The target was an IrrE N-terminal-like domain-containing protein, possibly one domain of it: MNTAVCCMYDDLEALNVDVVDVKLKNNFAIAFFDNFLVIDRSKCKTAAQERTVLAHEAGHYMSGAFYRAYSPFEVKEQAEHRAFAASVEKYLPVNEILNCYKMGMTENWEIAEYFNLEEEFVEKAVHYWTACKGIDFNCL

The starting design was a 63-residue minibinder: SSVVFGLGLEKNPVDKEALRIFVKTLDGEEAAEKVLRFIFRKYPKLIEEVKEILREIFGVKNV

Modelled complex:
């Protein structure tokens, strides 16, 4: 699938999320519970990187997993895990990864190229399906 | 990396500490002006608080 960055912004619009592109000191993006997302597109060097940042932030809106900057570490970790799970379920659903394996794309970099996402995100998504959900992609 | 938190922009009282933390992440006056324009359009009740925080953090007389 060859998708432009605009598809990710369309998904955010469907979630009623407003997006503002501004320079940030130390962040790629900041997602606010008030359906307001700030992204620093100048820090995103590739479409894959920008798509991965947007997918991650969309996970917060899809799951409702938000926290305050001063929240305890455990609260932040739990929220990030729930947001990540929602992002993976949407952008790297198990059926799509299974289809990649059936087509002979079994390496994470191949899947990342196919979905135009960062390899690290794909690696974590495959781990989520295998370790957390018990999926065996080699079964078919 | 990203930071996620709620600002309570449509609720009273507004979370001023969260808003201050947000404004501190902005890199430069251009970023500040862009955010002000967005806040003014969507959350006009908060524009004066955002301007005050921006002025405080950036030291800009024209915010």
């Amino acid at each position: 699938m060859n998708t432009a960055v605009c598809c990710m912004y369309d998904d955010l619009e469907a979630l009623n999320v407003d997006v503002v592109d501004v320079k940030l000191k130390n962040n790629f993006a900041i997602a606010f519970f008030d359906n307001f997302l700030v992204i620093d597109r100048s820090k995103c060097k590739t479409a894959a990187q920008e798509r991965t940042v947007l997918a991650h932030e969309a996970g917060h809106y899809m799951s409702g997993a938000f926290y305050r900057a001063y929240s305890p570490f455990e609260v932040k970790e739990q929220a990030e895990h729930r947001a990540f799970a929602a992002s993976v379920e949407k952008y790297l659903p198990v059926n799509e990864i299974l289809n990649c394996y059936k087509m002979g794309m079994t390496e994470n970099w191949e899947i990342a190229e196919y979905f135009n996402l960062e390899e690290e995100f794909v690696e974590k998504a495959v781990h989520y399906w295998t370790a957390c959900k018990g999926i065996d992609f080699n079964c078919l | 990396s990203s930071v996620v938190f709620g600002l309570g922009l449509e609720k009273n009282p507004v979370d001023k500490e969260a808003l201050r933390i947000f404004v501190k992440t902005l890199d430069g006056e251009e970023a500040a002006e862009k955010v002000l324009r967005f806040i003014f359009r969507k959350y006009p009740k908060l524009i004066e608080e955002v301007k005050e925080i921006l002025r405080e953090i950036f030291g800009v007389k024209n915010v």

The site spanned target strands bearing Ile30, Phe32 and Phe36, neighboring loops around Lys25, Asp34 and Tyr67, and a helix carrying His56, Glu57 and His60. The binder's N-terminal loop paired with the backbone around target Ala31, while its two helices rested against the strands and loops.

All structures and effects on binding here were computed from a model's view of the interface, not measured. Each trial mutated the best design so far, called the template.

## Trial 1: positions 4, 9 and 27

Val4 to Trp, Leu9 to Ile and Asp27 to Gln left an about equally good predicted binder, so the template stayed. Trp4 reached further and hydrogen-bonded to target His60 and Glu80, while Gln27 preserved the old contacts. However, backbone bonds to target Phe28, Ala31 and Asp34 disappeared, perhaps cancelling the gain.

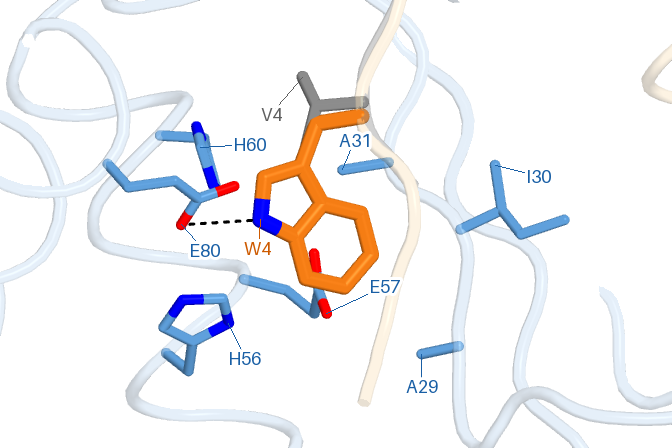
Val4 to Trp near target His56, His60 and Glu80, with the old side chain gray, the new one orange and target residues blue. Each close-up shows one of several predicted models, with close polar atoms joined by dashes; the discussion ignores those that don't recur across predictions.

## Trial 2: positions 2 and 42

Against the template, Ser2 to Leu with Lys42 to Asn was predicted to be roughly equivalent and was not kept. Leu2 traded hydrogen bonds to target His56 and Glu57 for nonpolar contact with target Ile30 and Ala69. Asn42 gave up the salt bridge to target Asp18, suggesting that these polar links were dispensable or compensated.

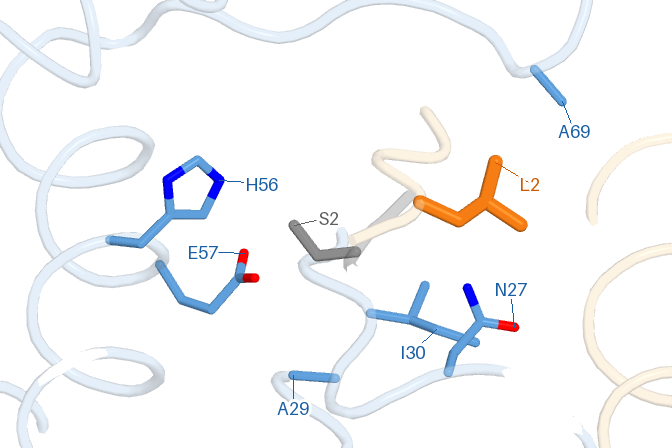
Ser2 to Leu with target Ile30, His56, Glu57 and Ala69.

## Trial 3: positions 2, 13 and 29

Predicted binding after Ser2 to Gly, Pro13 to Arg and Glu29 to Lys was better, and this became the template. Gly2 hydrogen-bonded through its backbone to target Glu57 and Tyr67, possibly helped by glycine's flexibility. Binder positions 13 and 29 had no lasting target contact before or after, though indirect contributions remained possible.

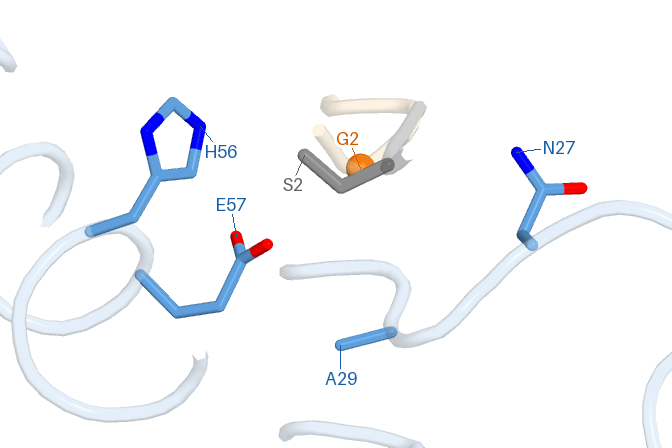
Ser2 to Gly beside target Asn27, Ala29, His56 and Glu57.

## Trial 4: positions 18, 22 and 26

When introduced together, Ala18 to Tyr, Phe22 to His and Leu26 to Met greatly impaired predicted binding. Phe22 had nestled against target Ile30, Phe32 and Val38, whereas the smaller, more polar histidine reached only Phe32. That loss probably outweighed Tyr18's contacts with target Arg68 and Tyr70 and Met26's with target Leu24.

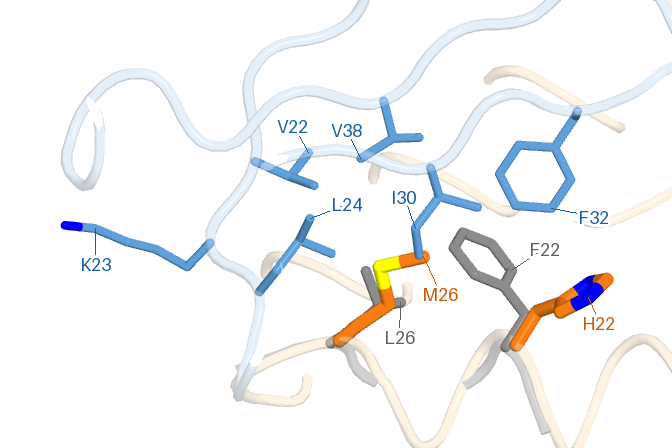
Leu26 to Met and Phe22 to His with target Leu24, Ile30, Phe32 and Val38.

## Trial 5: positions 1 and 26

Ser1 to Tyr and Leu26 to Glu left a weaker predicted binder. Both deepened previously faint contacts: Tyr1 lay against target Phe28, Thr52, Val53 and His56, and Glu26 hydrogen-bonded to target Asn26. Yet binder Val4, Phe5 and Leu7 each lost some packing, so accommodating the mutations may have unsettled the N-terminal loop.

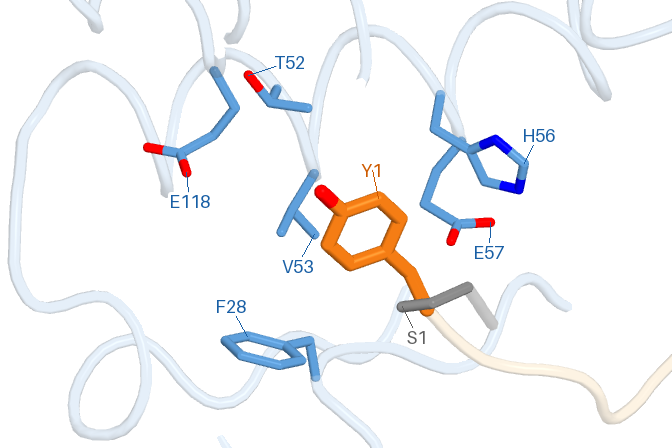
Ser1 to Tyr among target Phe28, Thr52, Val53 and His56.

## Trial 6: positions 3, 8 and 47

Compared with the template, Val3 to Pro, Gly8 to Asp and Ile47 to Thr gave far better predicted binding and were carried forward. Pro3 exchanged a backbone bond with target Ala31 for contact with target Ile30. Asp8 retained the backbone bond to target Asp34 despite their like charges, and Thr47 stayed off the interface. Proline may have stiffened the loop, but the contacts alone did not explain so large a gain.

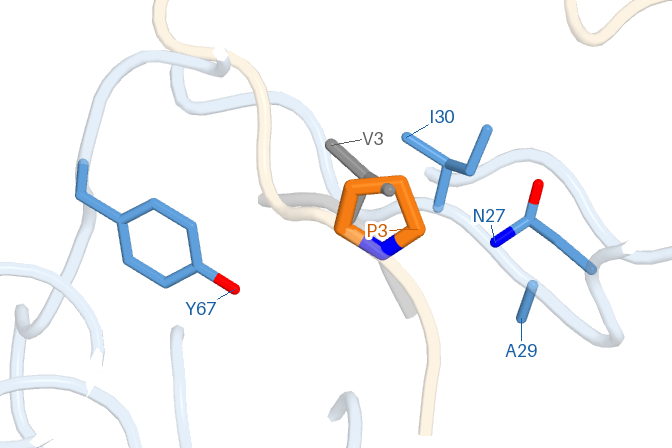
Val3 to Pro near target Asn27, Ala29, Ile30 and Tyr67.

## Trial 7: positions 6, 15 and 26

Modelled binding after Gly6 to Trp, Asp15 to Trp and Leu26 to Tyr was far worse than the template's. Trp6 leaned on target Phe33 and Arg68, and Tyr26 on target Val22. Trp15, however, surrendered a salt bridge to target Arg68 and a hydrogen bond to target Tyr70, which the added aromatic surface apparently could not replace.

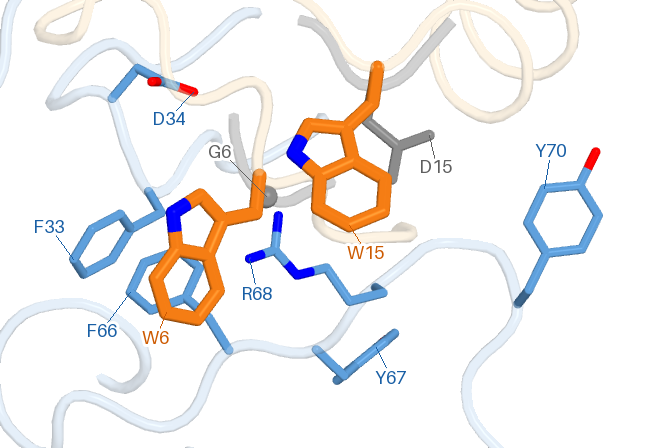
Asp15 to Trp and Gly6 to Trp with target Phe33, Arg68 and Tyr70.

## Trial 8: positions 22, 34 and 38

Introducing Phe22 to Asn, Lys34 to Val and Phe38 to Leu severely impaired predicted binding. Small, polar Asn22 largely vacated the hydrophobic patch around target Phe32. Val34 could not reproduce lysine's hydrogen bond to the backbone of target Asp21, and Leu38 no longer reached target Asp18. Both binder helices seemed to lose their grip.

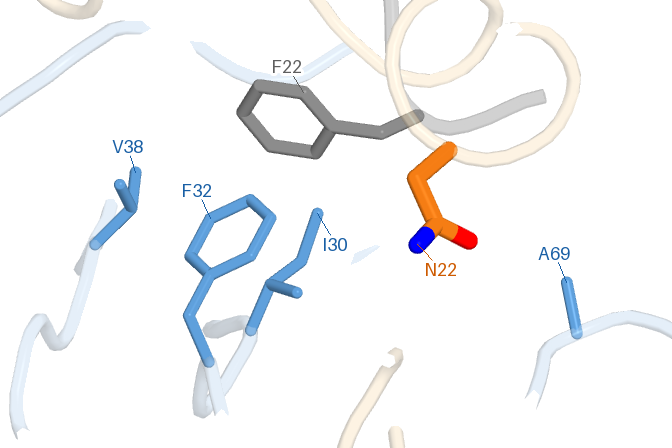
Phe22 to Asn with target Ile30, Phe32, Val38 and Ala69.

## Trial 9: positions 8, 24 and 26

Asp8 to Tyr, Lys24 to Arg and Leu26 to Glu left a much weaker predicted binder. Tyr8 met target Phe33 and Arg68, and Glu26 bonded to target Asn26, but Arg24 lost the backbone bond to target Lys25. The binder also shifted, shedding packing against target Ala69 and Tyr70, which may have cost more than the new contacts offered.

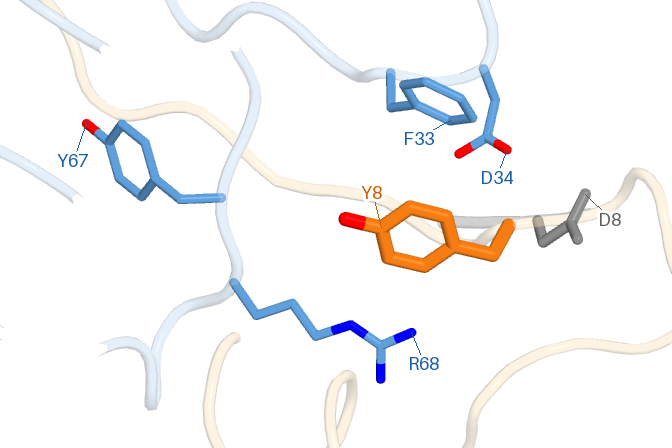
Asp8 to Tyr beside target Phe33, Asp34 and Arg68.

## Trial 10: positions 6 and 25

Set against the template, Gly6 to Ile with Thr25 to Asn was predicted to bind better, and both were kept. Where glycine had only grazed the surface, Ile6 fitted against target Phe33, Phe66, Tyr67 and Arg68. Asn25 preserved threonine's contacts, and its amide added hydrogen bonds to target Asn27 and the backbone of target Lys25 and Asn26. Either mutation, or both, could have supplied the gain.

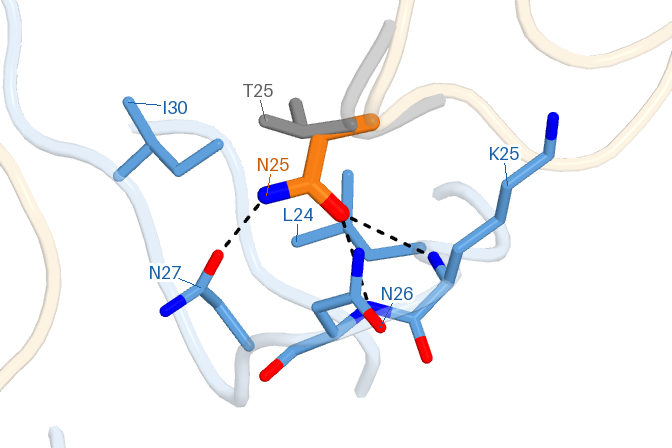
Thr25 to Asn alongside target Lys25, Asn26, Asn27 and Ile30.

## Trial 11: positions 3, 6 and 17

Computed binding after Pro3 to Glu, Ile6 to Tyr and Glu17 to Phe was worse than the template's. Glu3 loosened its hold on target Asn27, Ile30 and Ala31, and Tyr6 missed target Phe66 and Tyr67. Phe17 found target Ala69, but that apparently did not offset the loop's poorer fit.

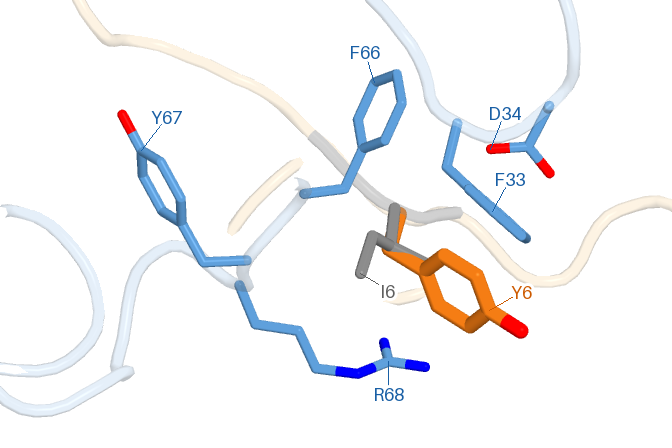
Ile6 to Tyr with target Phe33, Phe66, Tyr67 and Arg68.

## Trial 12: positions 7, 22 and 27

When placed in the template, Leu7 to Tyr, Phe22 to Ile and Asp27 to Tyr sharply impaired predicted binding. The original residues had gripped the region around target Phe32 and the target loop from Lys23 to Lys25. The mutant could not be positioned reliably, so there were no new contacts to interpret.

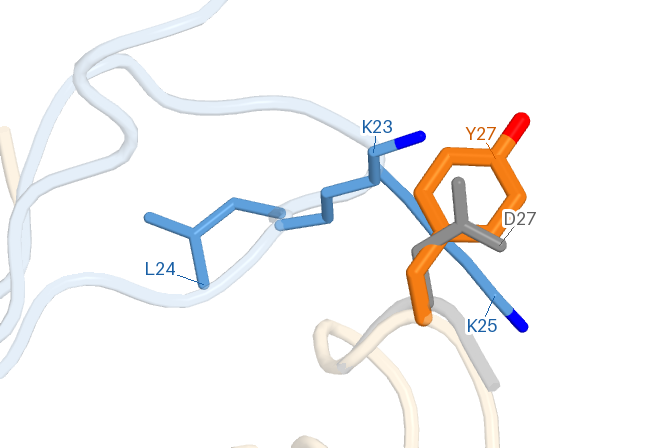
Asp27 to Tyr with target Lys23, Leu24 and Lys25.

## Trial 13: positions 7, 15 and 24

Leu7 to Tyr, Asp15 to Asn and Lys24 to Arg left a far weaker predicted binder. Tyr7 lost leucine's contact with target Phe32 and its backbone bond to target Asp34, perhaps because the ring fitted poorly. Neutral Asn15 could not maintain the salt bridge to target Arg68. Arg24 gained a backbone bond to target Lys25, but binder Pro3 came loose.

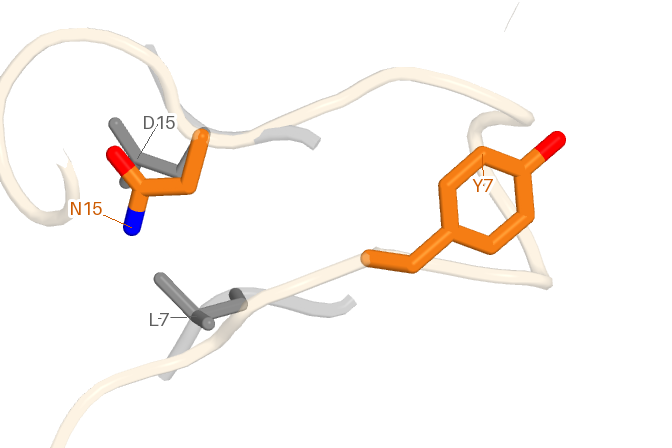
Leu7 to Tyr and Asp15 to Asn, with the old binder overlaid on the new pose.

## Trial 14: positions 6, 25 and 34

Relative to the template, Ile6 to Leu, Asn25 to Ser and Lys34 to Asn gave worse predicted binding. Leu6 held only target Phe33, suggesting that shape mattered as well as hydrophobicity. Short Ser25 retained just the backbone pairing with target Lys25, and Asn34 lost the bond to the backbone of target Asp21.

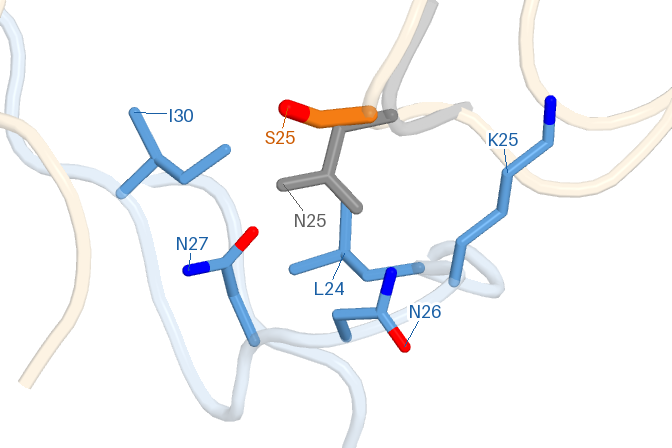
Asn25 to Ser near target Lys25, Asn26, Asn27 and Ile30.

## Trial 15: positions 6, 7 and 25

Expected binding after Ile6 to Glu, Leu7 to Ile and Asn25 to Thr fell below the template's. Charged Glu6 kept only Phe33 of the target's largely aromatic patch, and Ile7 stayed on target Phe32 but released target Asp34. Thr25 lacked asparagine's side-chain hydrogen bonds, so each mutation plausibly contributed.

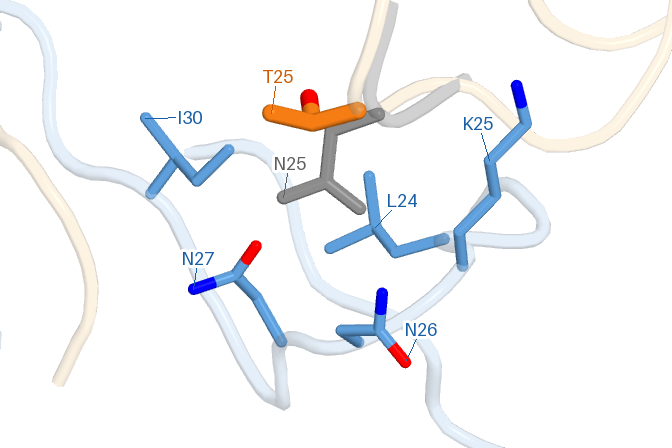
Asn25 to Thr with target Lys25, Asn26, Asn27 and Ile30.

## Trial 16: positions 3, 7 and 22

Once introduced, Pro3 to Phe, Leu7 to Arg and Phe22 to Ser greatly impaired modelled binding. Phe3 left target Ile30 for target His60 and Tyr67, and Arg7 exchanged target Phe32 for a salt bridge with target Asp34. With Ser22 also too small to cover the strands, lost hydrophobic contact was the likely cause.

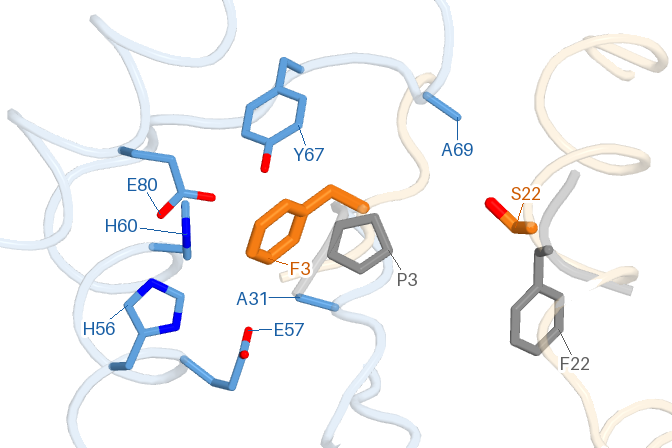
Pro3 to Phe and Phe22 to Ser with target Ala31, His60, Tyr67 and Ala69.

## Trial 17: positions 7, 9 and 38

Leu7 to Ala, Leu9 to Ala and Phe38 to Tyr left a much weaker predicted binder. Tyr38 preserved the ring's contacts and added a hydrogen bond to target Asp18. Both alanines, however, lost their packing and their backbone bonds to target Asp34, suggesting that the leucine side chains had held this stretch in place.

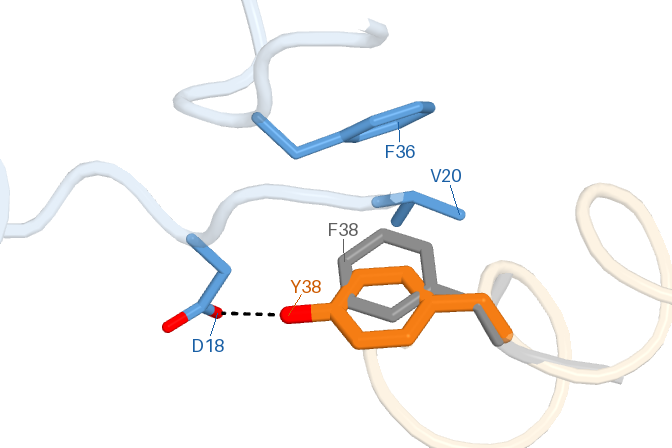
Phe38 to Tyr beside target Asp18, Val20 and Phe36.

## Trial 18: positions 22 and 34

Against the template, Phe22 to Gln with Lys34 to Met was predicted to bind far worse. Gln22 merely brushed target Ile30, and Met34 touched target Val22 but lacked the amine that had bonded to target Asp21. Binder Asn25 also lost its side-chain hydrogen bonds, so the disruption appeared to spread.

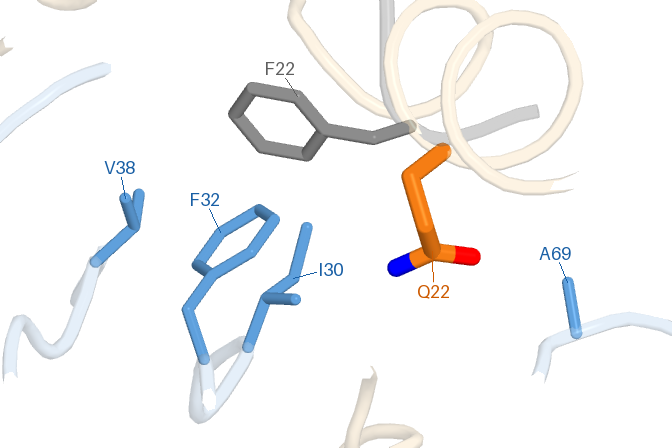
Phe22 to Gln with target Ile30, Phe32, Val38 and Ala69.

## The resulting design

The best design came from trial 10: SGPVFILDLEKNRVDKEALRIFVKNLDGKEAAEKVLRFIFRKYPKLTEEVKEILREIFGVKNV

It carried Ser2 to Gly, Pro13 to Arg and Glu29 to Lys from trial 3; Val3 to Pro, Gly8 to Asp and Ile47 to Thr from trial 6; and Gly6 to Ile and Thr25 to Asn from trial 10. It was predicted to bind far better than the starting design, with a confidently modelled interface.

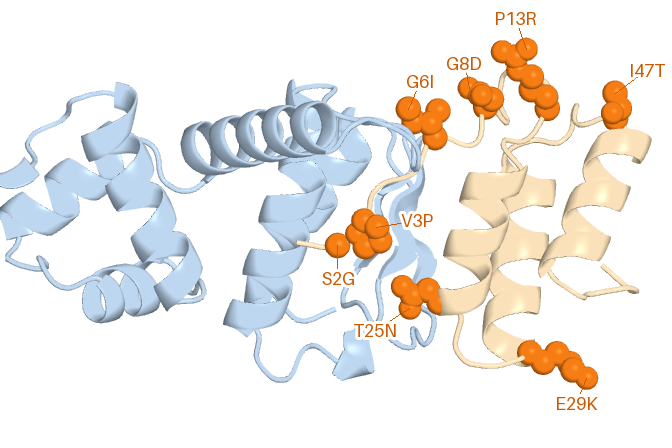
The final complex, with the target pale blue, the binder pale orange and side chains that differ from the start as orange spheres.

## What this target wanted

Because mutations always came in groups, preferences at single positions remained inferences. Most consistently, the predictions favored hydrophobic cover for the target's strands: binder Phe22 over target Ile30, Phe32 and Val38, supported by binder Leu7 and the never-mutated Phe5. Every trial replacing binder Phe22 fared far worse, and every trial replacing Leu7 lost ground. Binder Phe38 extended the cover to target Val20 and Phe36.

In the binder's N-terminal loop, the predictions favored flexible Gly2, rigid Pro3 and beta-branched Ile6, the only residue tried there that packed against target Phe66 and Tyr67. The backbone of binder residues 7 to 9 held target Asp34. The favored polar groups were binder Asn25's amide at the target loop from Lys25 to Asn27, binder Lys34's long amine-tipped chain at the backbone of target Asp21, and acidic binder Asp8 and Asp15 at target Arg68.

The predictions argued against small or polar replacements for the hydrophobic anchors, against removing binder Asp15's charge, and against bulky additions that won new contacts while displacing established ones.